User: How can an antibody grip a surface where small nonpolar side chains sit among polar and acidic groups that are already content in water? My target is a Streptomyces acyl carrier protein.

Target sequence: MSDTYDRLAQLLTAKFDVPAQAIGPEATLHDLGLDSLAVVELFVHVDQEWHIPVDEDEAEPEQTVHQVAAYVDACAVRQGPRTV

Starting antibody Fv: VH: EVQLQESGPSLVKPSQTLSLTCSVTGDSVTSGFWSWIRKFPGNKLEYMGYIEPSGRTVYHPSLKSRISITRDTSKNQYYLQLNSVTTEDTATYYCASVNRPVWGAGTTVTVSS VL: DIVLTQSPATLSVTPGDSVSLSCRASQSVESLLHWYQQKSHESPRLLIKYATELESGIPSRFSGSGSGTDFTLSINSVETEDFGMYFCQQVREMLSTFGGGTKLEIK

Structure prediction before any mutation:
Amino acid sequence: MSDTYDRLAQLLTAKFDVPAQAIGPEATLHDLGLDSLAVVELFVHVDQEWHIPVDEDEAEPEQTVHQVAAYVDACAVRQGPRTV
Amino acid sequence: EVQLQESGPSLVKPSQTLSLTCSVTGDSVTSGFWSWIRKFPGNKLEYMGYIEPSGRTVYHPSLKSRISITRDTSKNQYYLQLNSVTTEDTATYYCASVNRPVWGAGTTVTVSS
Amino acid sequence: DIVLTQSPATLSVTPGDSVSLSCRASQSVESLLHWYQQKSHESPRLLIKYATELESGIPSRFSGSGSGTDFTLSINSVETEDFGMYFCQQVREMLSTFGGGTKLEIK
């Protein structure tokens, strides 16, 4: 599992009340109980806490946790590498 | 805040079906993982099964042939049916969310002639 | 099935004592273990999530430690309201299992 996947799993458990044992790479956000508003809130948290400018219009409940992690990684590379 | 309330009969005869209702307030029954748990005399706890946000169900293997968990989104309730009960099914039954977890107050069901 | 074995079965203490309750799993559950208190005629009250996370509203005298197969619930300076049953739940699997409990009683 990628570092981003693990960070997403922790965020889902800590802020979205998802049971840790329900999270897997093929679980969709809908399977985990997130509706469209909650998925937007997830993307907002990634933007605000991780400083990775994800596009909220790309937020879909049908995405798997793995797909969201891949999207976040792509956004991190394209928009803002980390600085020291 | 999420609250759960069990309702149903306190006495069921052997070979009948036990039917319980859990009323959920403060959250949607379609957005969480909702379970049934029972406590036998002697304080043993058994996790009976749960229903997922998708509507899929997972049951304890020992109960799989006679348990059903369903939900009604319009009433924001979920249900337990346990078929062909015996005196060994006498227990306090709890509904509970999986994620927080939050437990209902419990309802005691006695299976007796 | 993952079996959880709690010890001791009964622990008699005086208020003000500090105590530790044990829960051992038959195989690793990582940190996926919860601790509950249950008093007579009440529903279980969640104390500790995921081995170490103190639940909101629970006094800081409660703490959890351990991972893998060995877990401990600690109560620093037991108060009179702390007497009752304590049990652990493994949540490594969605069909979880519970320990047999430890009764904490006044000496």

Advisor: It has to cover the nonpolar parts while giving partners to any polar groups it buries. The structures here are predicted, and every verdict on binding is computed from their interfaces, not measured. Antibody residues are marked heavy or light and numbered sequentially along each chain.

User: What does heavy Pro53Ala/Arg100Asn do?

Advisor: These CDR-H2 and CDR-H3 residues have no assignable contacts, since the starting antibody cannot be placed reliably. The pair is expected to hurt. Placement stays uncertain, leaving no structural explanation, and the start remains the baseline.

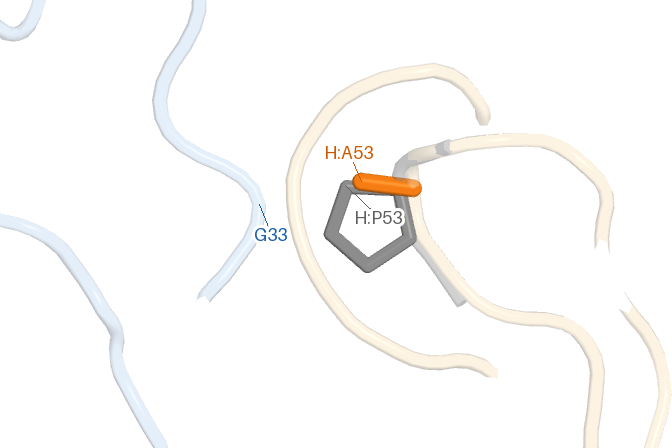
Heavy Pro53Ala near target Gly33, with the old binder laid onto the new pose, the old side chain gray, the new one orange and the target blue. Here and below, any dashes link polar atoms that lie close in one sampled model; the description keeps to bonds found in a majority of the models.

User: And heavy Ser31Trp/light Leu32Phe?

Advisor: The partners of these CDR-H1 and CDR-L1 residues are likewise unknown. Enlarging both is expected to hurt. No dependable binding mode emerges, and neither change can be blamed alone.

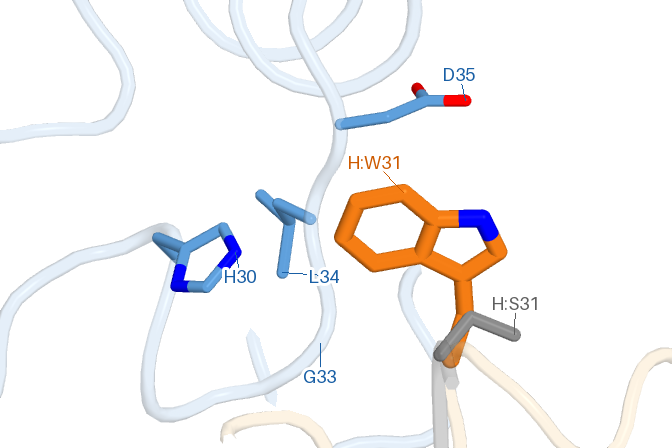
Heavy Ser31Trp with target His30, Gly33, Leu34 and Asp35.

User: What about heavy Glu52Leu?

Advisor: This CDR-H2 glutamate has no trustworthy contacts either. Replacing it is expected to help greatly. The antibody now settles into place with heavy Leu52 against target Asp31, probably because repulsion between two carboxylates is gone. This design becomes the baseline.

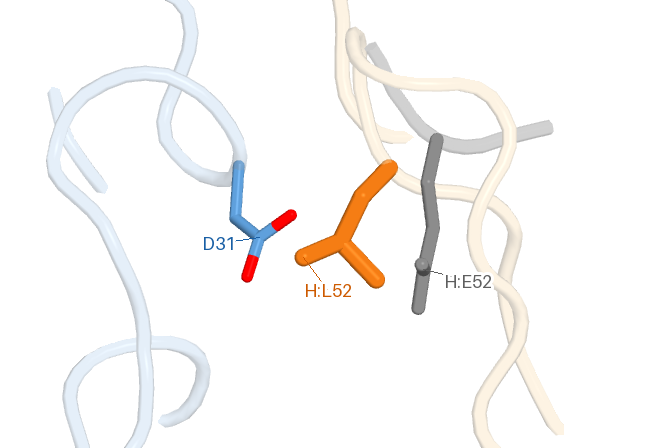
Heavy Glu52Leu beside target Asp31.

User: Light Met94Gln?

Advisor: In CDR-L3, the methionine's backbone hydrogen-bonds to target Gln21. The change is expected to help, and it is carried forward. That bond persists, while heavy Tyr50 gains contact with target Ala22. An amide may suit these partly polar surroundings, though its own contacts reveal no clear cause.

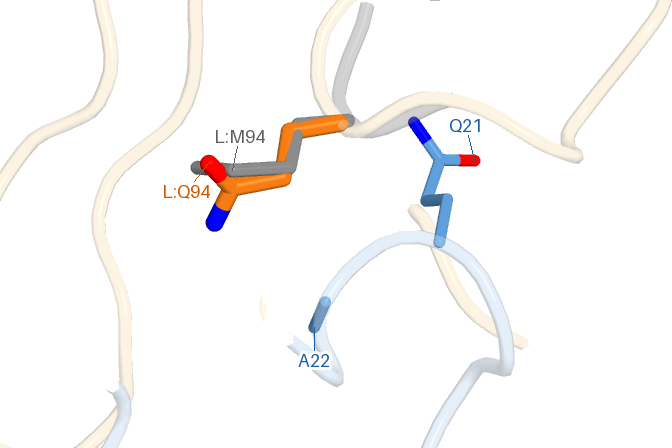
Light Met94Gln with target Gln21 and Ala22.

User: How does heavy Val98Gln/light Arg92Tyr fare?

Advisor: The CDR-H3 valine rests against target Pro19 and Gln21, while the CDR-L3 arginine has no consistent partner. Together the changes are expected to hurt. Glutamine touches the same residues and tyrosine finds nothing lasting. Burying an amide or losing a positive charge could be responsible.

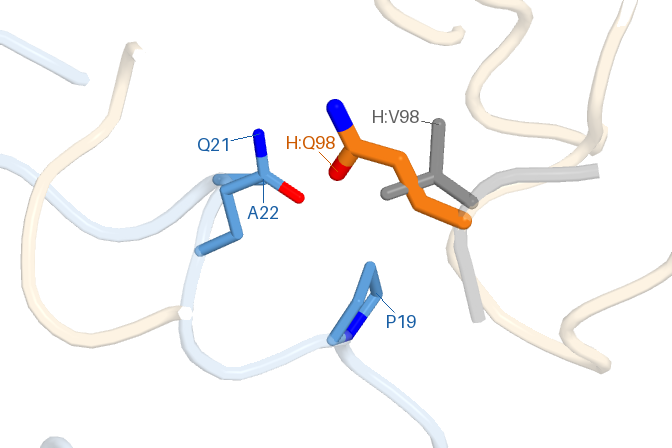
Heavy Val98Gln with target Pro19, Gln21 and Ala22.

User: Heavy Arg56Tyr?

Advisor: This CDR-H2 arginine forms a salt bridge with target Asp31. Tyrosine is expected to hurt. It only grazes the aspartate, and a new hydrogen bond from heavy Tyr50 to the backbone of target Gln21 apparently cannot repay the lost charge pairing.

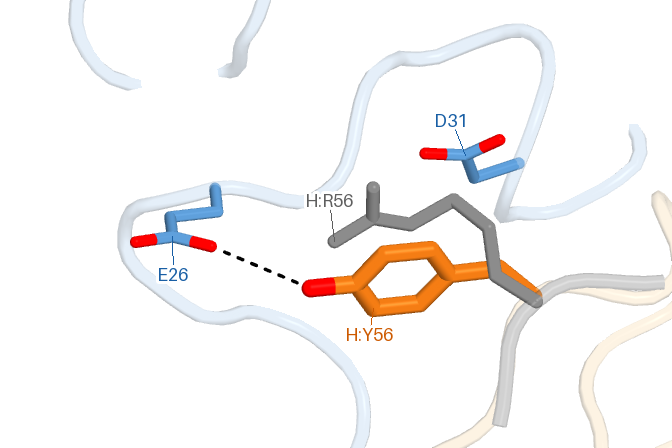
Heavy Arg56Tyr near target Glu26 and Asp31.

User: What happens with heavy Ser54Lys?

Advisor: The serine, also in CDR-H2, nestles against target His30 and Asp31 and hydrogen-bonds to the latter. This change is expected to hurt badly. Lysine touches both but loses the bond, although heavy Tyr50 again reaches the backbone of target Gln21. A small, well-placed hydroxyl seems to matter more here than opposite charge.

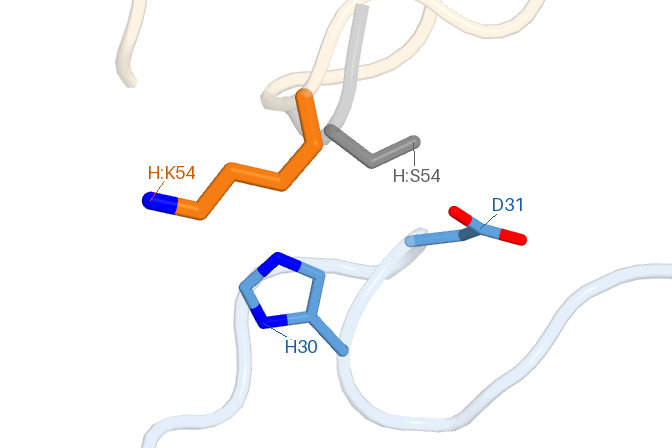
Heavy Ser54Lys beside target His30 and Asp31.

User: And light Val91Ala?

Advisor: This CDR-L3 valine lies against target Gln21. Trimming it is expected to hurt. Alanine keeps the contact but, with two fewer carbons, probably fills the space less well.

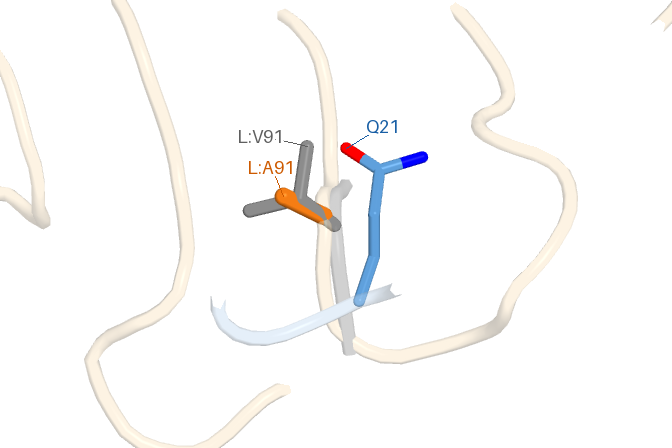
Light Val91Ala next to target Gln21.

User: Light Gln94Leu?

Advisor: The baseline's glutamine bonds through its backbone to target Gln21. Leucine is expected to hurt, even though it retains that bond and adds contact with target Ala22. Glutamine outranks both methionine and leucine, suggesting a preference for polarity, and it stays.

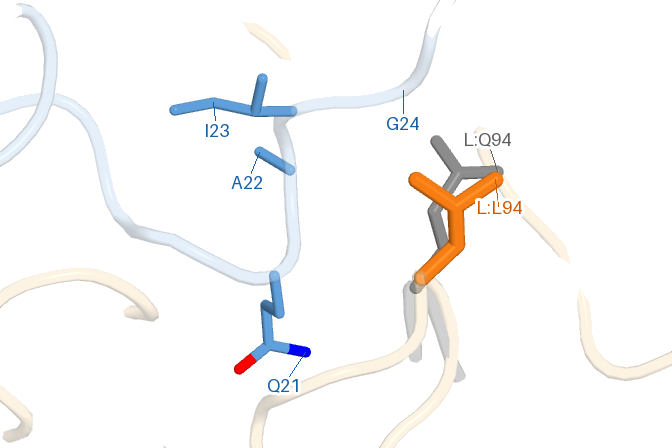
Light Gln94Leu with target Gln21, Ala22, Ile23 and Gly24.

User: What about heavy Pro53Glu?

Advisor: In the baseline, the proline leans on target Leu32 and Gly33. The swap is expected to hurt. Glutamate keeps only the glycine contact and adds a backbone-to-backbone hydrogen bond with target Asp31. Heavy Tyr47 and Tyr50 gain contacts with target Gln21, while light Glu30 approaches target Asp6. The likely cost is putting another acid beside target Asp31.

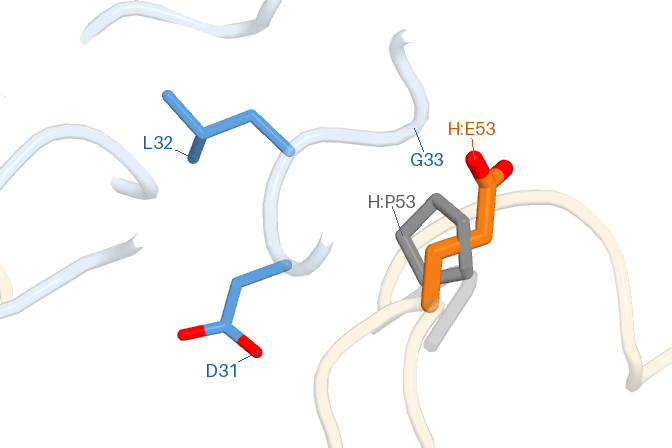
Heavy Pro53Glu with target Asp31, Leu32 and Gly33.

User: Heavy Asn99Ser?

Advisor: This CDR-H3 asparagine touches target Pro19. Shortening it to serine is expected to hurt. The same contact survives, so the reason is unclear.

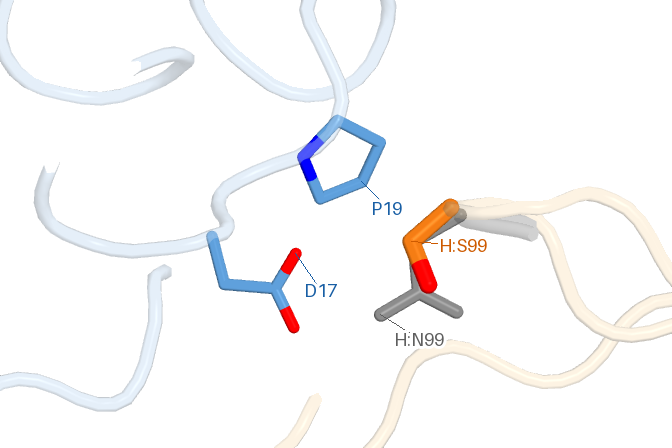
Heavy Asn99Ser near target Asp17 and Pro19.

User: How does heavy Phe33Leu/Pro101Asp do?

Advisor: The CDR-H1 phenylalanine covers target Pro19, Ala22 and Leu32, whereas the CDR-H3 proline makes no stable contact. The pair is expected to hurt severely, and the antibody can no longer be placed with confidence. Losing the ring may uncover that nonpolar patch, but the aspartate could also disturb its loop or repel the acidic target.

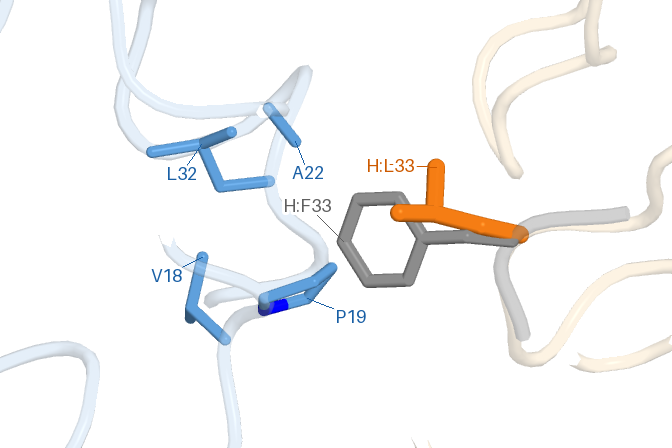
Heavy Phe33Leu, with the variant laid onto the earlier design's pose, beside target Val18, Pro19, Ala22 and Leu32.

User: And heavy Asn99His?

Advisor: The asparagine still sits against target Pro19 in the baseline. Histidine is expected to hurt a great deal, despite keeping that contact and adding a hydrogen bond to target Asp17. Since smaller and larger replacements both lose, asparagine may fit the loop's shape, but the contacts don't establish this.

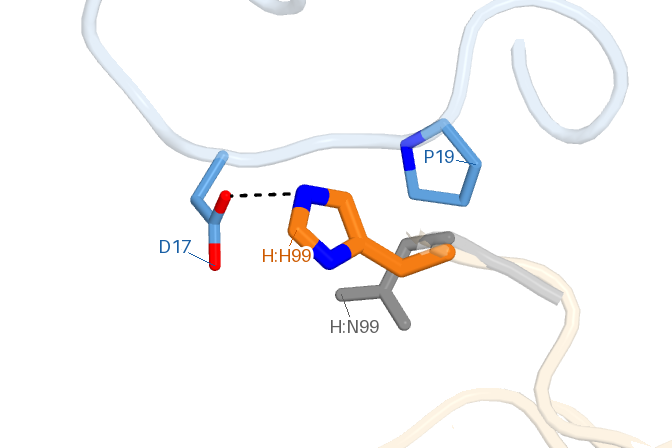
Heavy Asn99His with target Asp17 and Pro19.

User: Light Val91Thr?

Advisor: Valine's partner is again target Gln21. Exchanging one methyl for a hydroxyl is expected to hurt sharply. Threonine still touches that glutamine, and heavy Tyr50 gains a bond to its backbone. However, light Leu32 loses its packing with target Ala20, as does light Tyr50 with target Thr13 and Ala20. A polar group here may unsettle the light chain's fit.

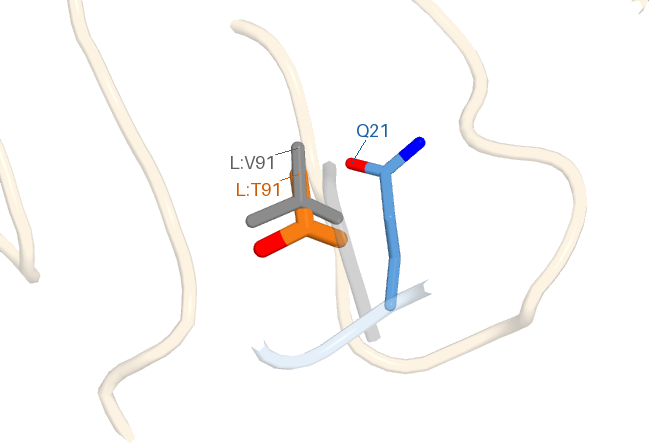
Light Val91Thr beside target Gln21.

User: What does heavy Tyr50Phe/Pro53Ile do?

Advisor: In CDR-H2, the tyrosine meets target Ala22, and the proline meets target Leu32 and Gly33. This combination is expected to help, and it becomes the baseline. Phenylalanine keeps the alanine contact, while isoleucine touches the glycine and bonds backbone to backbone with target Asp31. Heavy Tyr47 gains packing with target Gln21, and heavy Arg56 bonds to the backbone of target Glu26. Meanwhile, heavy Asn99 leaves target Pro19 and light Glu30 nears the like-charged target Asp6. Isoleucine may offer the bond that glutamate made without its charge, but neither change can be credited alone.

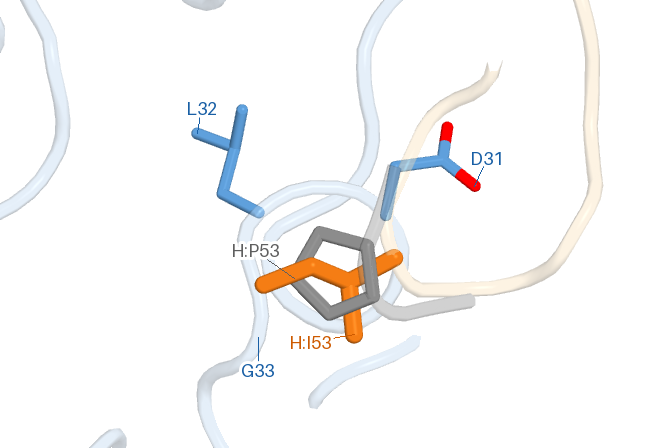
Heavy Pro53Ile with target Asp31, Leu32 and Gly33.

User: Which design comes out best overall?

Advisor: The one carrying heavy Tyr50Phe/Glu52Leu/Pro53Ile and light Met94Gln. Its interface is modelled confidently, and its predicted binding is far better than the start's.

Final sequences: VH: EVQLQESGPSLVKPSQTLSLTCSVTGDSVTSGFWSWIRKFPGNKLEYMGFILISGRTVYHPSLKSRISITRDTSKNQYYLQLNSVTTEDTATYYCASVNRPVWGAGTTVTVSS VL: DIVLTQSPATLSVTPGDSVSLSCRASQSVESLLHWYQQKSHESPRLLIKYATELESGIPSRFSGSGSGTDFTLSINSVETEDFGMYFCQQVREQLSTFGGGTKLEIK

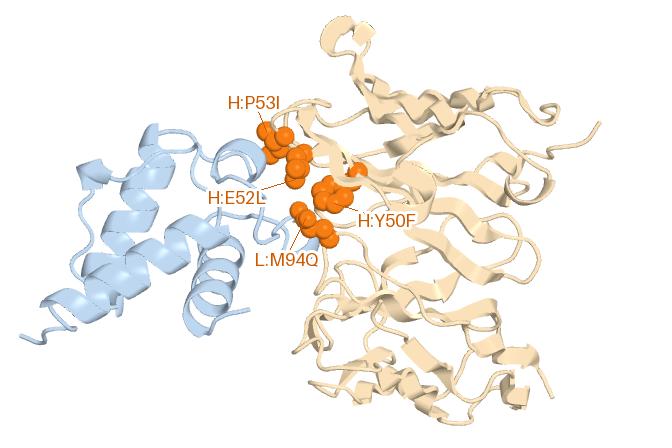
The whole final complex, with the target pale blue, the binder pale orange and the side chains that differ from the start as orange spheres.

User: So what does this target want from a binder?

Advisor: Around target Asp31, the predictions favor leucine over glutamate at heavy 52, a small hydrogen-bonding serine at heavy 54 and a salt-bridging arginine at heavy 56. They also favor nonpolar heavy Ile53 and Phe50 as a pair.

Over target Pro19, Ala22 and Leu32, they favor keeping aromatic heavy Phe33 with heavy Val98 nearby, though each was changed only alongside another residue. Target Gln21 is best met by a branched, nonpolar valine at light 91 and a polar glutamine at light 94, which in the final model also lies along target Ala22 to Gly24. That model is completed by framework heavy Tyr47 hydrogen-bonding to target Gln21, light Leu32 and Tyr50 covering target Ala20, and light Arg92 forming a salt bridge with target Asp6.

The predictions disfavor acids at heavy 52 or 53, a long lysine at heavy 54, a smaller or polar residue at light 91, and serine or histidine in place of heavy Asn99. Throughout, suitable size and charge appear to matter more than simply adding a contact.